Q: An aspartate on a target helix, beside a patch of alanine and leucine, is the site's most distinctive residue. The target is 5-formyltetrahydrofolate cyclo-ligase from Rhodocyclales: MSSAALDRRALREALIAERETQAPMLRLQLTHALLPPLGDLLDRLEPSVLGFCWPYRGEPDLREFLSLWRAQGRGRELALPVVHEQAASMAFHAWRPGVPMAPDRFGIPAPQGTAVLHPDVLIVPVNGFDARGYRIGYGGGFFDRTLAALQPKPVTVGVGFEIARLEDVRPEPHDVPLDWILTEDGVVVSPD

The starting design is a 64-residue minibinder: MTLEEFLEGRSERIRKIAKIFWKYYAPDMDEEKQDQMLRLFKRELERNGDITAEEMLSFAESLR

This is the structural model for those sequences.
Amino acid sequence: MSSAALDRRALREALIAERETQAPMLRLQLTHALLPPLGDLLDRLEPSVLGFCWPYRGEPDLREFLSLWRAQGRGRELALPVVHEQAASMAFHAWRPGVPMAPDRFGIPAPQGTAVLHPDVLIVPVNGFDARGYRIGYGGGFFDRTLAALQPKPVTVGVGFEIARLEDVRPEPHDVPLDWILTEDGVVVSPD
Amino acid sequence: MTLEEFLEGRSERIRKIAKIFWKYYAPDMDEEKQDQMLRLFKRELERNGDITAEEMLSFAESLR
Repeated sequence: MSSAALDRRALREALIAERETQAPMLRLQLTHALLPPLGDLLDRLEPSVLGFCWPYRGEPDLREFLSLWRAQGRGRELALPVVHEQAASMAFHAWRPGVPMAPDRFGIPAPQGTAVLHPDVLIVPVNGFDARGYRIGYGGGFFDRTLAALQPKPVTVGVGFEIARLEDVRPEPHDVPLDWILTEDGVVVSPD
Repeated sequence: MTLEEFLEGRSERIRKIAKIFWKYYAPDMDEEKQDQMLRLFKRELERNGDITAEEMLSFAESLR
């Protein structure tokens, strides 16, 4: 473990701890505030397969909103990542409310027995972010390897709260910024 | 100054993030640097009424 990795670990842990300390009512209010701009962006991007993540450690819970979004349009699918044993990346599997679920090796609910899909838009929860679109994730590189394996590359949409805003993420030379980032303040990072 | 002295009277948020930075940085610091880190945190809190995780990172990194 390098000194650079340790530095990002302290910041990552602190940012998650701050988010987890927020009152549940406040987290619900902030999540509701980010939904209208997310809906507007989805109307613009018109995904056929929208990848997202099961909420983890105080992340915005988008499940109900996205379930409604999928049901309101034709040819829309949602997908959740599934980590297969010994896989270096994640595959995305179809998800709707009520499909069979089981925890993956990290304890996160994952769809069981549903089709593999390829997202054209991917929602990425962020633990930290900056104005350039760089993010603090959970580490381990799963997202970056997963993105590299998805061809064609999906449009990426970061979601998080303003409490996660940083002046400078201090990205590694090979880190790639997200295309969009939304918070309760709306779209805060966009492509040119 | 000790960590316990710094933590007295701080909000739950400040206590949590200060303990996190202590966990990651203090083991590699002598007592003088540990004291300096806590005094930088305290000064920022006194000046601005608050300190962010990003500011704590910057202060801890400046003492490496």

How is that aspartate, Asp7, approached?

A: Through the binder's Tyr25, Glu61 and Arg64. All structures and effects here are computed, with no experimental confirmation. Each step mutates the template, meaning the best binder so far.

Q: The first step takes arginine 13 to tyrosine and glutamate 54 to arginine. Claim: this variant binds better. Agree or disagree?

A: Disagree; predicted binding is far worse, with no reliable placement on the target. In the template, Arg13 in helix 2 forms a salt bridge with target Glu18, and Glu54 in helix 4 hydrogen-bonds to the backbone of target Glu167 and Asp168. Tyrosine lacks the charge, and arginine may be repelling to those backbone donors, so either could be responsible.

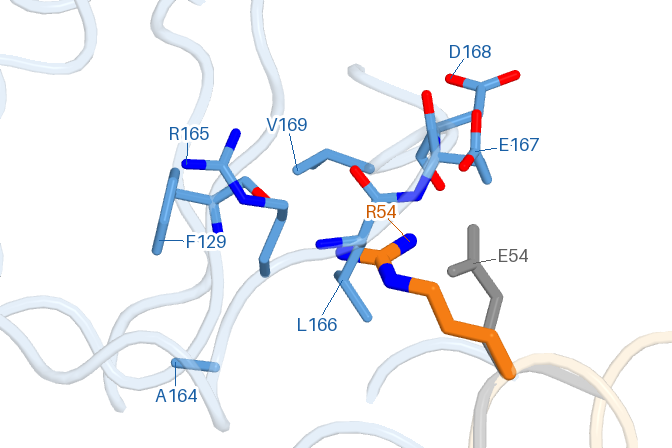
Glutamate 54 to arginine, overlaid on the earlier pose near target Leu166, Glu167 and Asp168, with the old side chain gray, the new orange and target residues blue. These views use one predicted model apiece and draw its polar contacts as dashes; only those that persist from model to model count as bonds in the text.

Q: Classify the effect of alanine 53 to arginine with glutamate 61 to asparagine: increased, decreased or unchanged binding?

A: Greatly decreased, by prediction, and the binding position becomes uncertain. Both sit in helix 4, Ala53 grazing target Leu11, Ala14 and Glu18, and Glu61 beside target Asp7. Arginine may be too bulky at 53, though neither mutation is isolated.

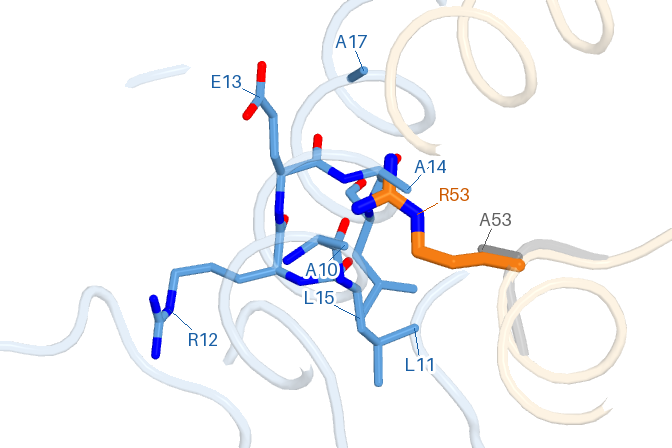
Alanine 53 to arginine, overlaid on the earlier pose near target Leu11, Ala14 and Leu15.

Q: Do isoleucine 20 to leucine and glutamate 61 to lysine favour or disfavour binding?

A: They strongly disfavour it in the model, which finds no convincing arrangement. Ile20 in helix 2 rests against target Ala10, Glu13 and Ala14. Lysine ought to suit target Asp7, so leucine's different branching is a suspect, but only that.

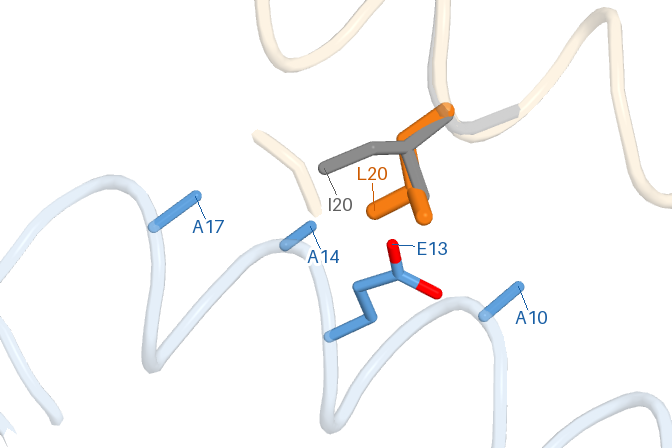
Isoleucine 20 to leucine, overlaid on the earlier pose near target Ala10, Glu13 and Ala14.

Q: Any binding penalty from lysine 19 to glutamate with tyrosine 25 to histidine?

A: None; it's a predicted bonus, and this becomes the template. Both are in helix 2. Position 19 has no lasting target contact either way, while His25 keeps tyrosine's hydrogen bond to target Asp7. The binder's Glu61 also gains a salt bridge with target Arg170. The smaller ring may let the binder settle differently, but the credit belongs to the pair.

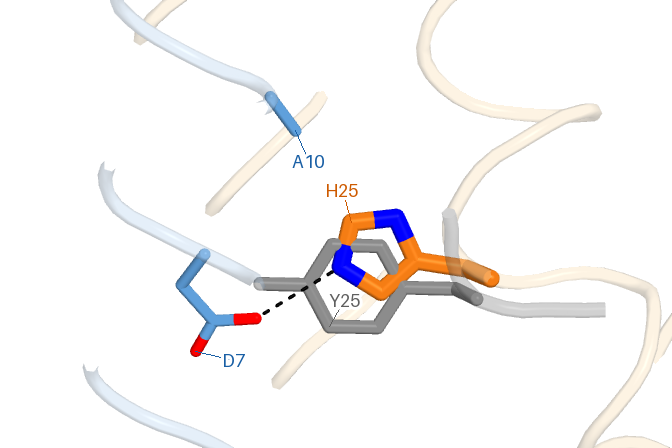
Tyrosine 25 to histidine, with target Asp7 and Ala10.

Q: Claim: lysine 16 to arginine improves on the new template. Agree or disagree?

A: Disagree; it's predicted to be about equal, so Lys16 stays. Both long, basic side chains reach from helix 2 to lie against target Thr21.

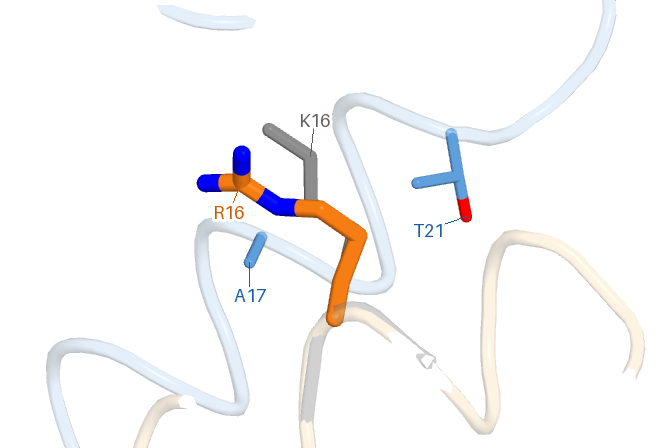
Lysine 16 to arginine, with target Ala17 and Thr21.

Q: How would you classify alanine 53 to glutamine with serine 58 to alanine?

A: Computed binding is sharply decreased, with no trustworthy docking. Ala53 skims target Leu11, Ala14, Leu15 and Glu18, and Ser58, also in helix 4, brushes target Arg170. Crowding at 53 would fit both larger residues tried there, although each comes with another mutation.

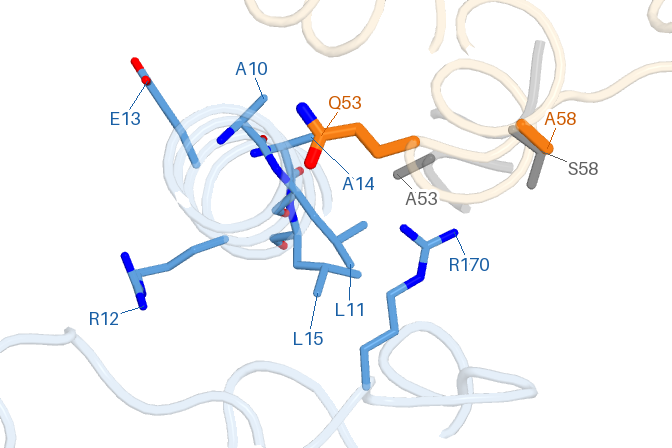
Alanine 53 to glutamine and serine 58 to alanine, overlaid on the earlier pose near target Leu11, Ala14 and Arg170.

Q: Comment on whether alanine 18 to valine favours binding.

A: It heavily disfavours predicted binding, leaving the complex ill-defined. The binder's Ala18 has no consistent target contact, so contacts don't explain this. Valine is bulkier and less suited to helices, and may disturb helix 2 or its fit within the binder.

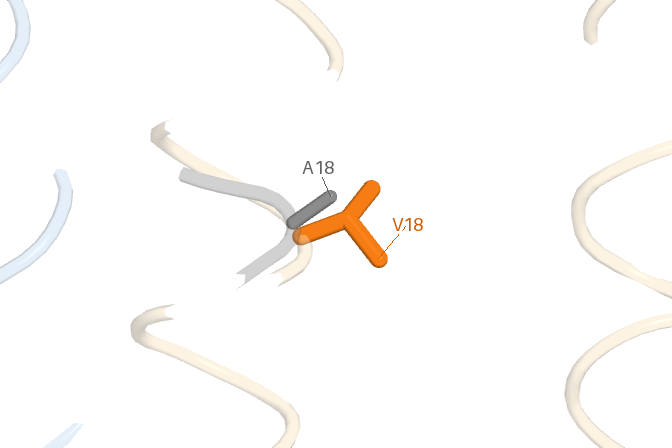
Alanine 18 to valine, with no target residue close enough to draw.

Q: Any penalty from serine 58 to aspartate?

A: Yes, a large predicted penalty. Serine's light touch on target Arg170 becomes a salt bridge, so the contacts alone don't account for it. Perhaps another acid near the binder's Glu54 and Glu61 costs more than the bridge returns.

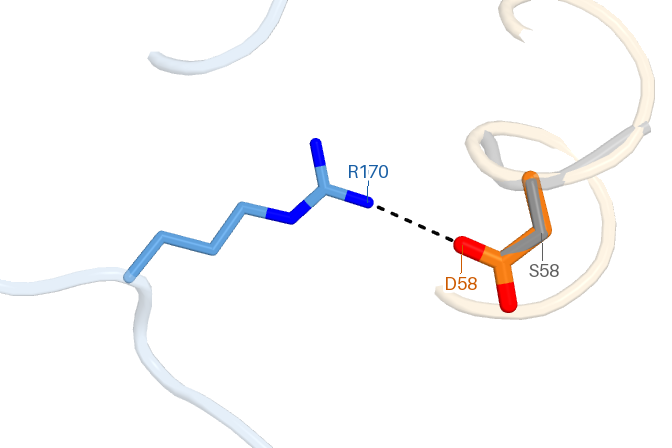
Serine 58 to aspartate, with target Arg170.

Q: Claim: arginine 64 to proline makes a better binder. Agree or disagree?

A: Disagree; it's modelled as much worse. Arg64, in the binder's terminal loop, leans on target Ser3 and forms a salt bridge with target Asp7. Proline holds neither contact, probably for lack of reach and charge.

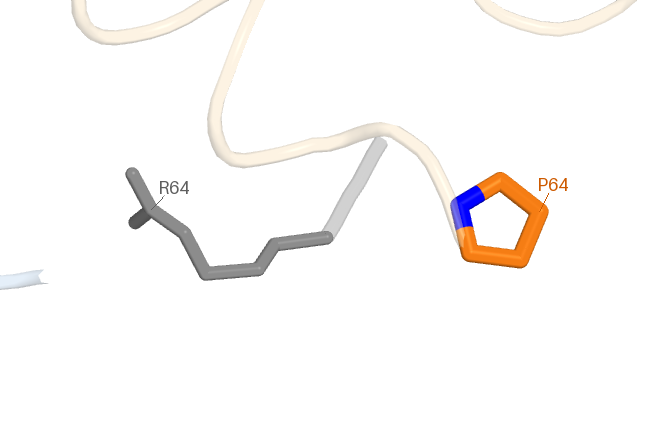
Arginine 64 to proline, with the old binder overlaid on the new pose and no target residue close enough to draw.

Q: Is binding increased, decreased or unchanged by glutamate 61 to aspartate with arginine 64 to histidine?

A: Greatly decreased, in the prediction. Like glutamate, Asp61 pairs with target Arg170 and sits near the similarly charged target Asp7. His64 loses arginine's contacts, and a new one between binder Leu57 and target Arg170 doesn't compensate. Given the proline result, losing Arg64 is the likelier cause.

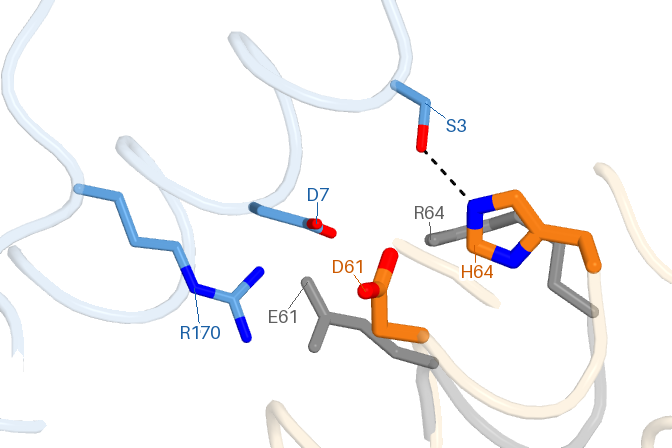
Glutamate 61 to aspartate and arginine 64 to histidine, with target Ser3, Asp7 and Arg170.

Q: Does glutamate 61 to arginine favour or disfavour binding?

A: It favours predicted binding and joins the template. Repulsion from target Asp7 gives way to a salt bridge, while the bridge to target Arg170 is lost and the two arginines lie together despite their like charges. Binder Phe21 now reaches target Leu11, and His25 reaches target Leu6. Suiting Asp7 seems to matter more than suiting Arg170.

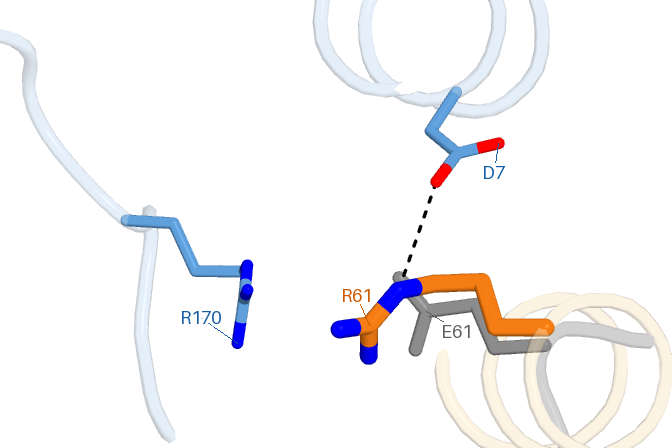
Glutamate 61 to arginine, with target Asp7 and Arg170.

Q: Any penalty from then taking arginine 61 to alanine?

A: None predicted, and no bonus either, so Arg61 stays. Alanine only grazes target Asp7, and binder Ile17 loses contact with target Glu18. Since the salt bridge is dispensable, the previous gain may come mostly from removing an acid beside Asp7.

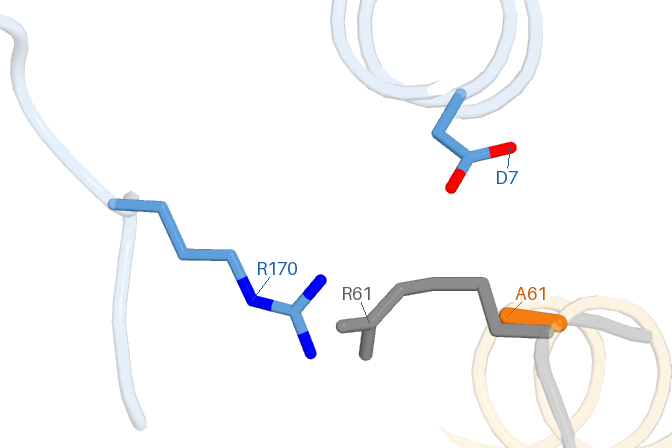
Arginine 61 to alanine, with target Asp7 and Arg170.

Q: Claim: glutamate 54 to glutamine beats the template. Agree or disagree?

A: Disagree; it's expected to bind worse. Gln54 still touches target Leu166 and hydrogen-bonds to the Glu167 backbone, but loses the bond to Asp168. Binder Ala53 gains contact with target Ala14 and a backbone hydrogen bond to target Glu18, while Phe21 and His25 lose their leucine contacts. A carboxylate, accepting hydrogen bonds at both oxygens, probably grips this loop better than an amide.

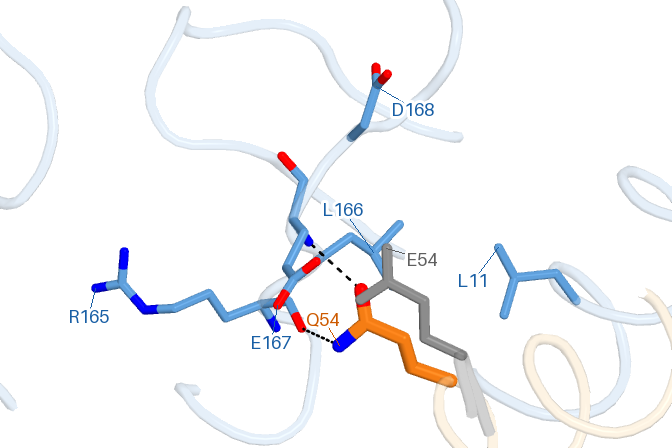
Glutamate 54 to glutamine, with target Leu166, Glu167 and Asp168.

Q: Classify the effect of glutamate 12 to aspartate.

A: Predicted binding is essentially unchanged, and Glu12 stays. The shorter side chain no longer reaches from helix 2 to target Thr21, a contact that apparently adds little.

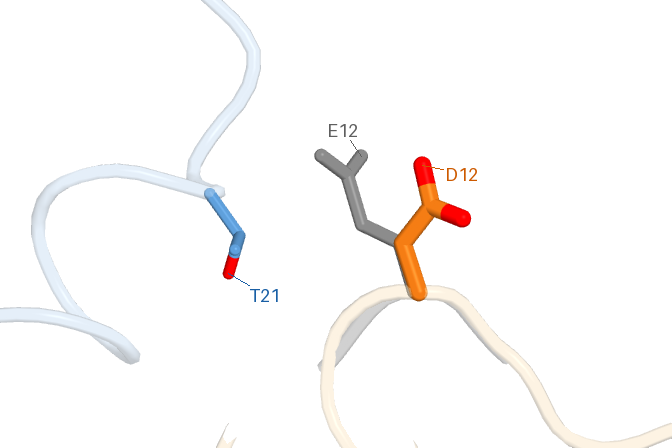
Glutamate 12 to aspartate, with target Thr21.

Q: Do arginine 13 to valine and leucine 57 to isoleucine favour binding?

A: They strongly disfavour it in the model, and no dependable complex emerges. Valine cannot replace Arg13's salt bridge with target Glu18. Leu57 in helix 4 lies against target Asp7 and Leu11, where isoleucine may fit differently. Both new residues also branch near the backbone, which suits helices less well, and their effects can't be separated.

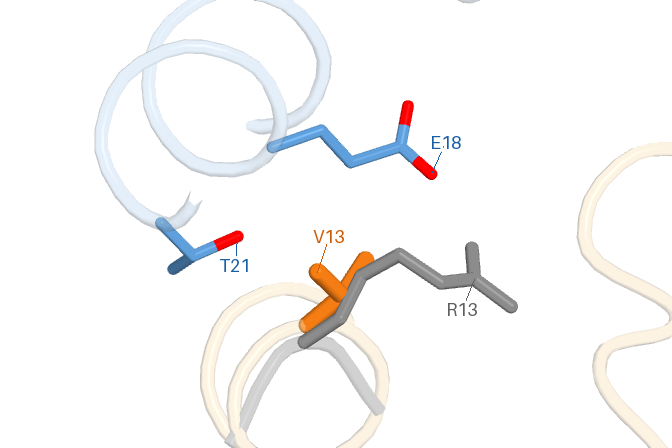
Arginine 13 to valine, overlaid on the earlier pose near target Glu18 and Thr21.

Q: Which design is best overall?

A: The one carrying lysine 19 to glutamate, tyrosine 25 to histidine and glutamate 61 to arginine. It has a confidently modelled interface and far better predicted binding than the start: MTLEEFLEGRSERIRKIAEIFWKYHAPDMDEEKQDQMLRLFKRELERNGDITAEEMLSFARSLR

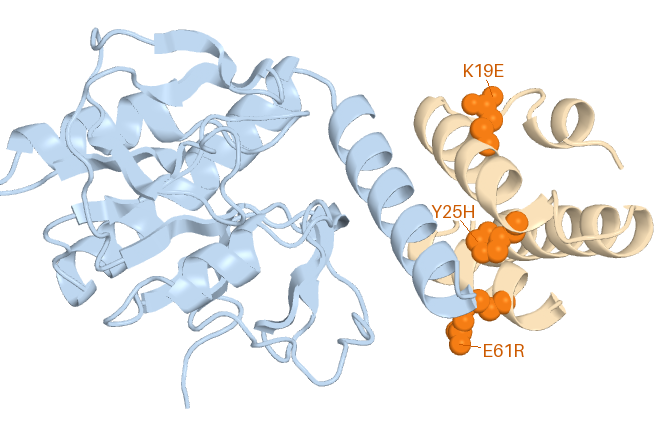
The final complex, with the target pale blue, the binder pale orange and the side chains that differ from the start as orange spheres.

Q: What does this target want from a binder?

A: Around target Asp7, the predictions favour arginine at binder position 64, a hydrogen-bonding histidine at 25 (introduced together with Glu19), and arginine or alanine at 61 in place of an acid. They favour glutamate at 54 for the backbone of target Glu167 and Asp168.

Binder Ile17, Ile20, Phe21, Tyr24 and Leu57 cover the nonpolar patch of target Ala10, Leu11 and Ala14, while Arg13 and Lys23 pair with target Glu18 and Glu13. That arrangement appears in the model, but none of these residues is mutated alone. Positions 12 and 16 tolerate conservative changes.

The predictions argue against valine at 18, aspartate at 58, losing Arg64 and, less certainly, enlarging Ala53 or replacing Arg13.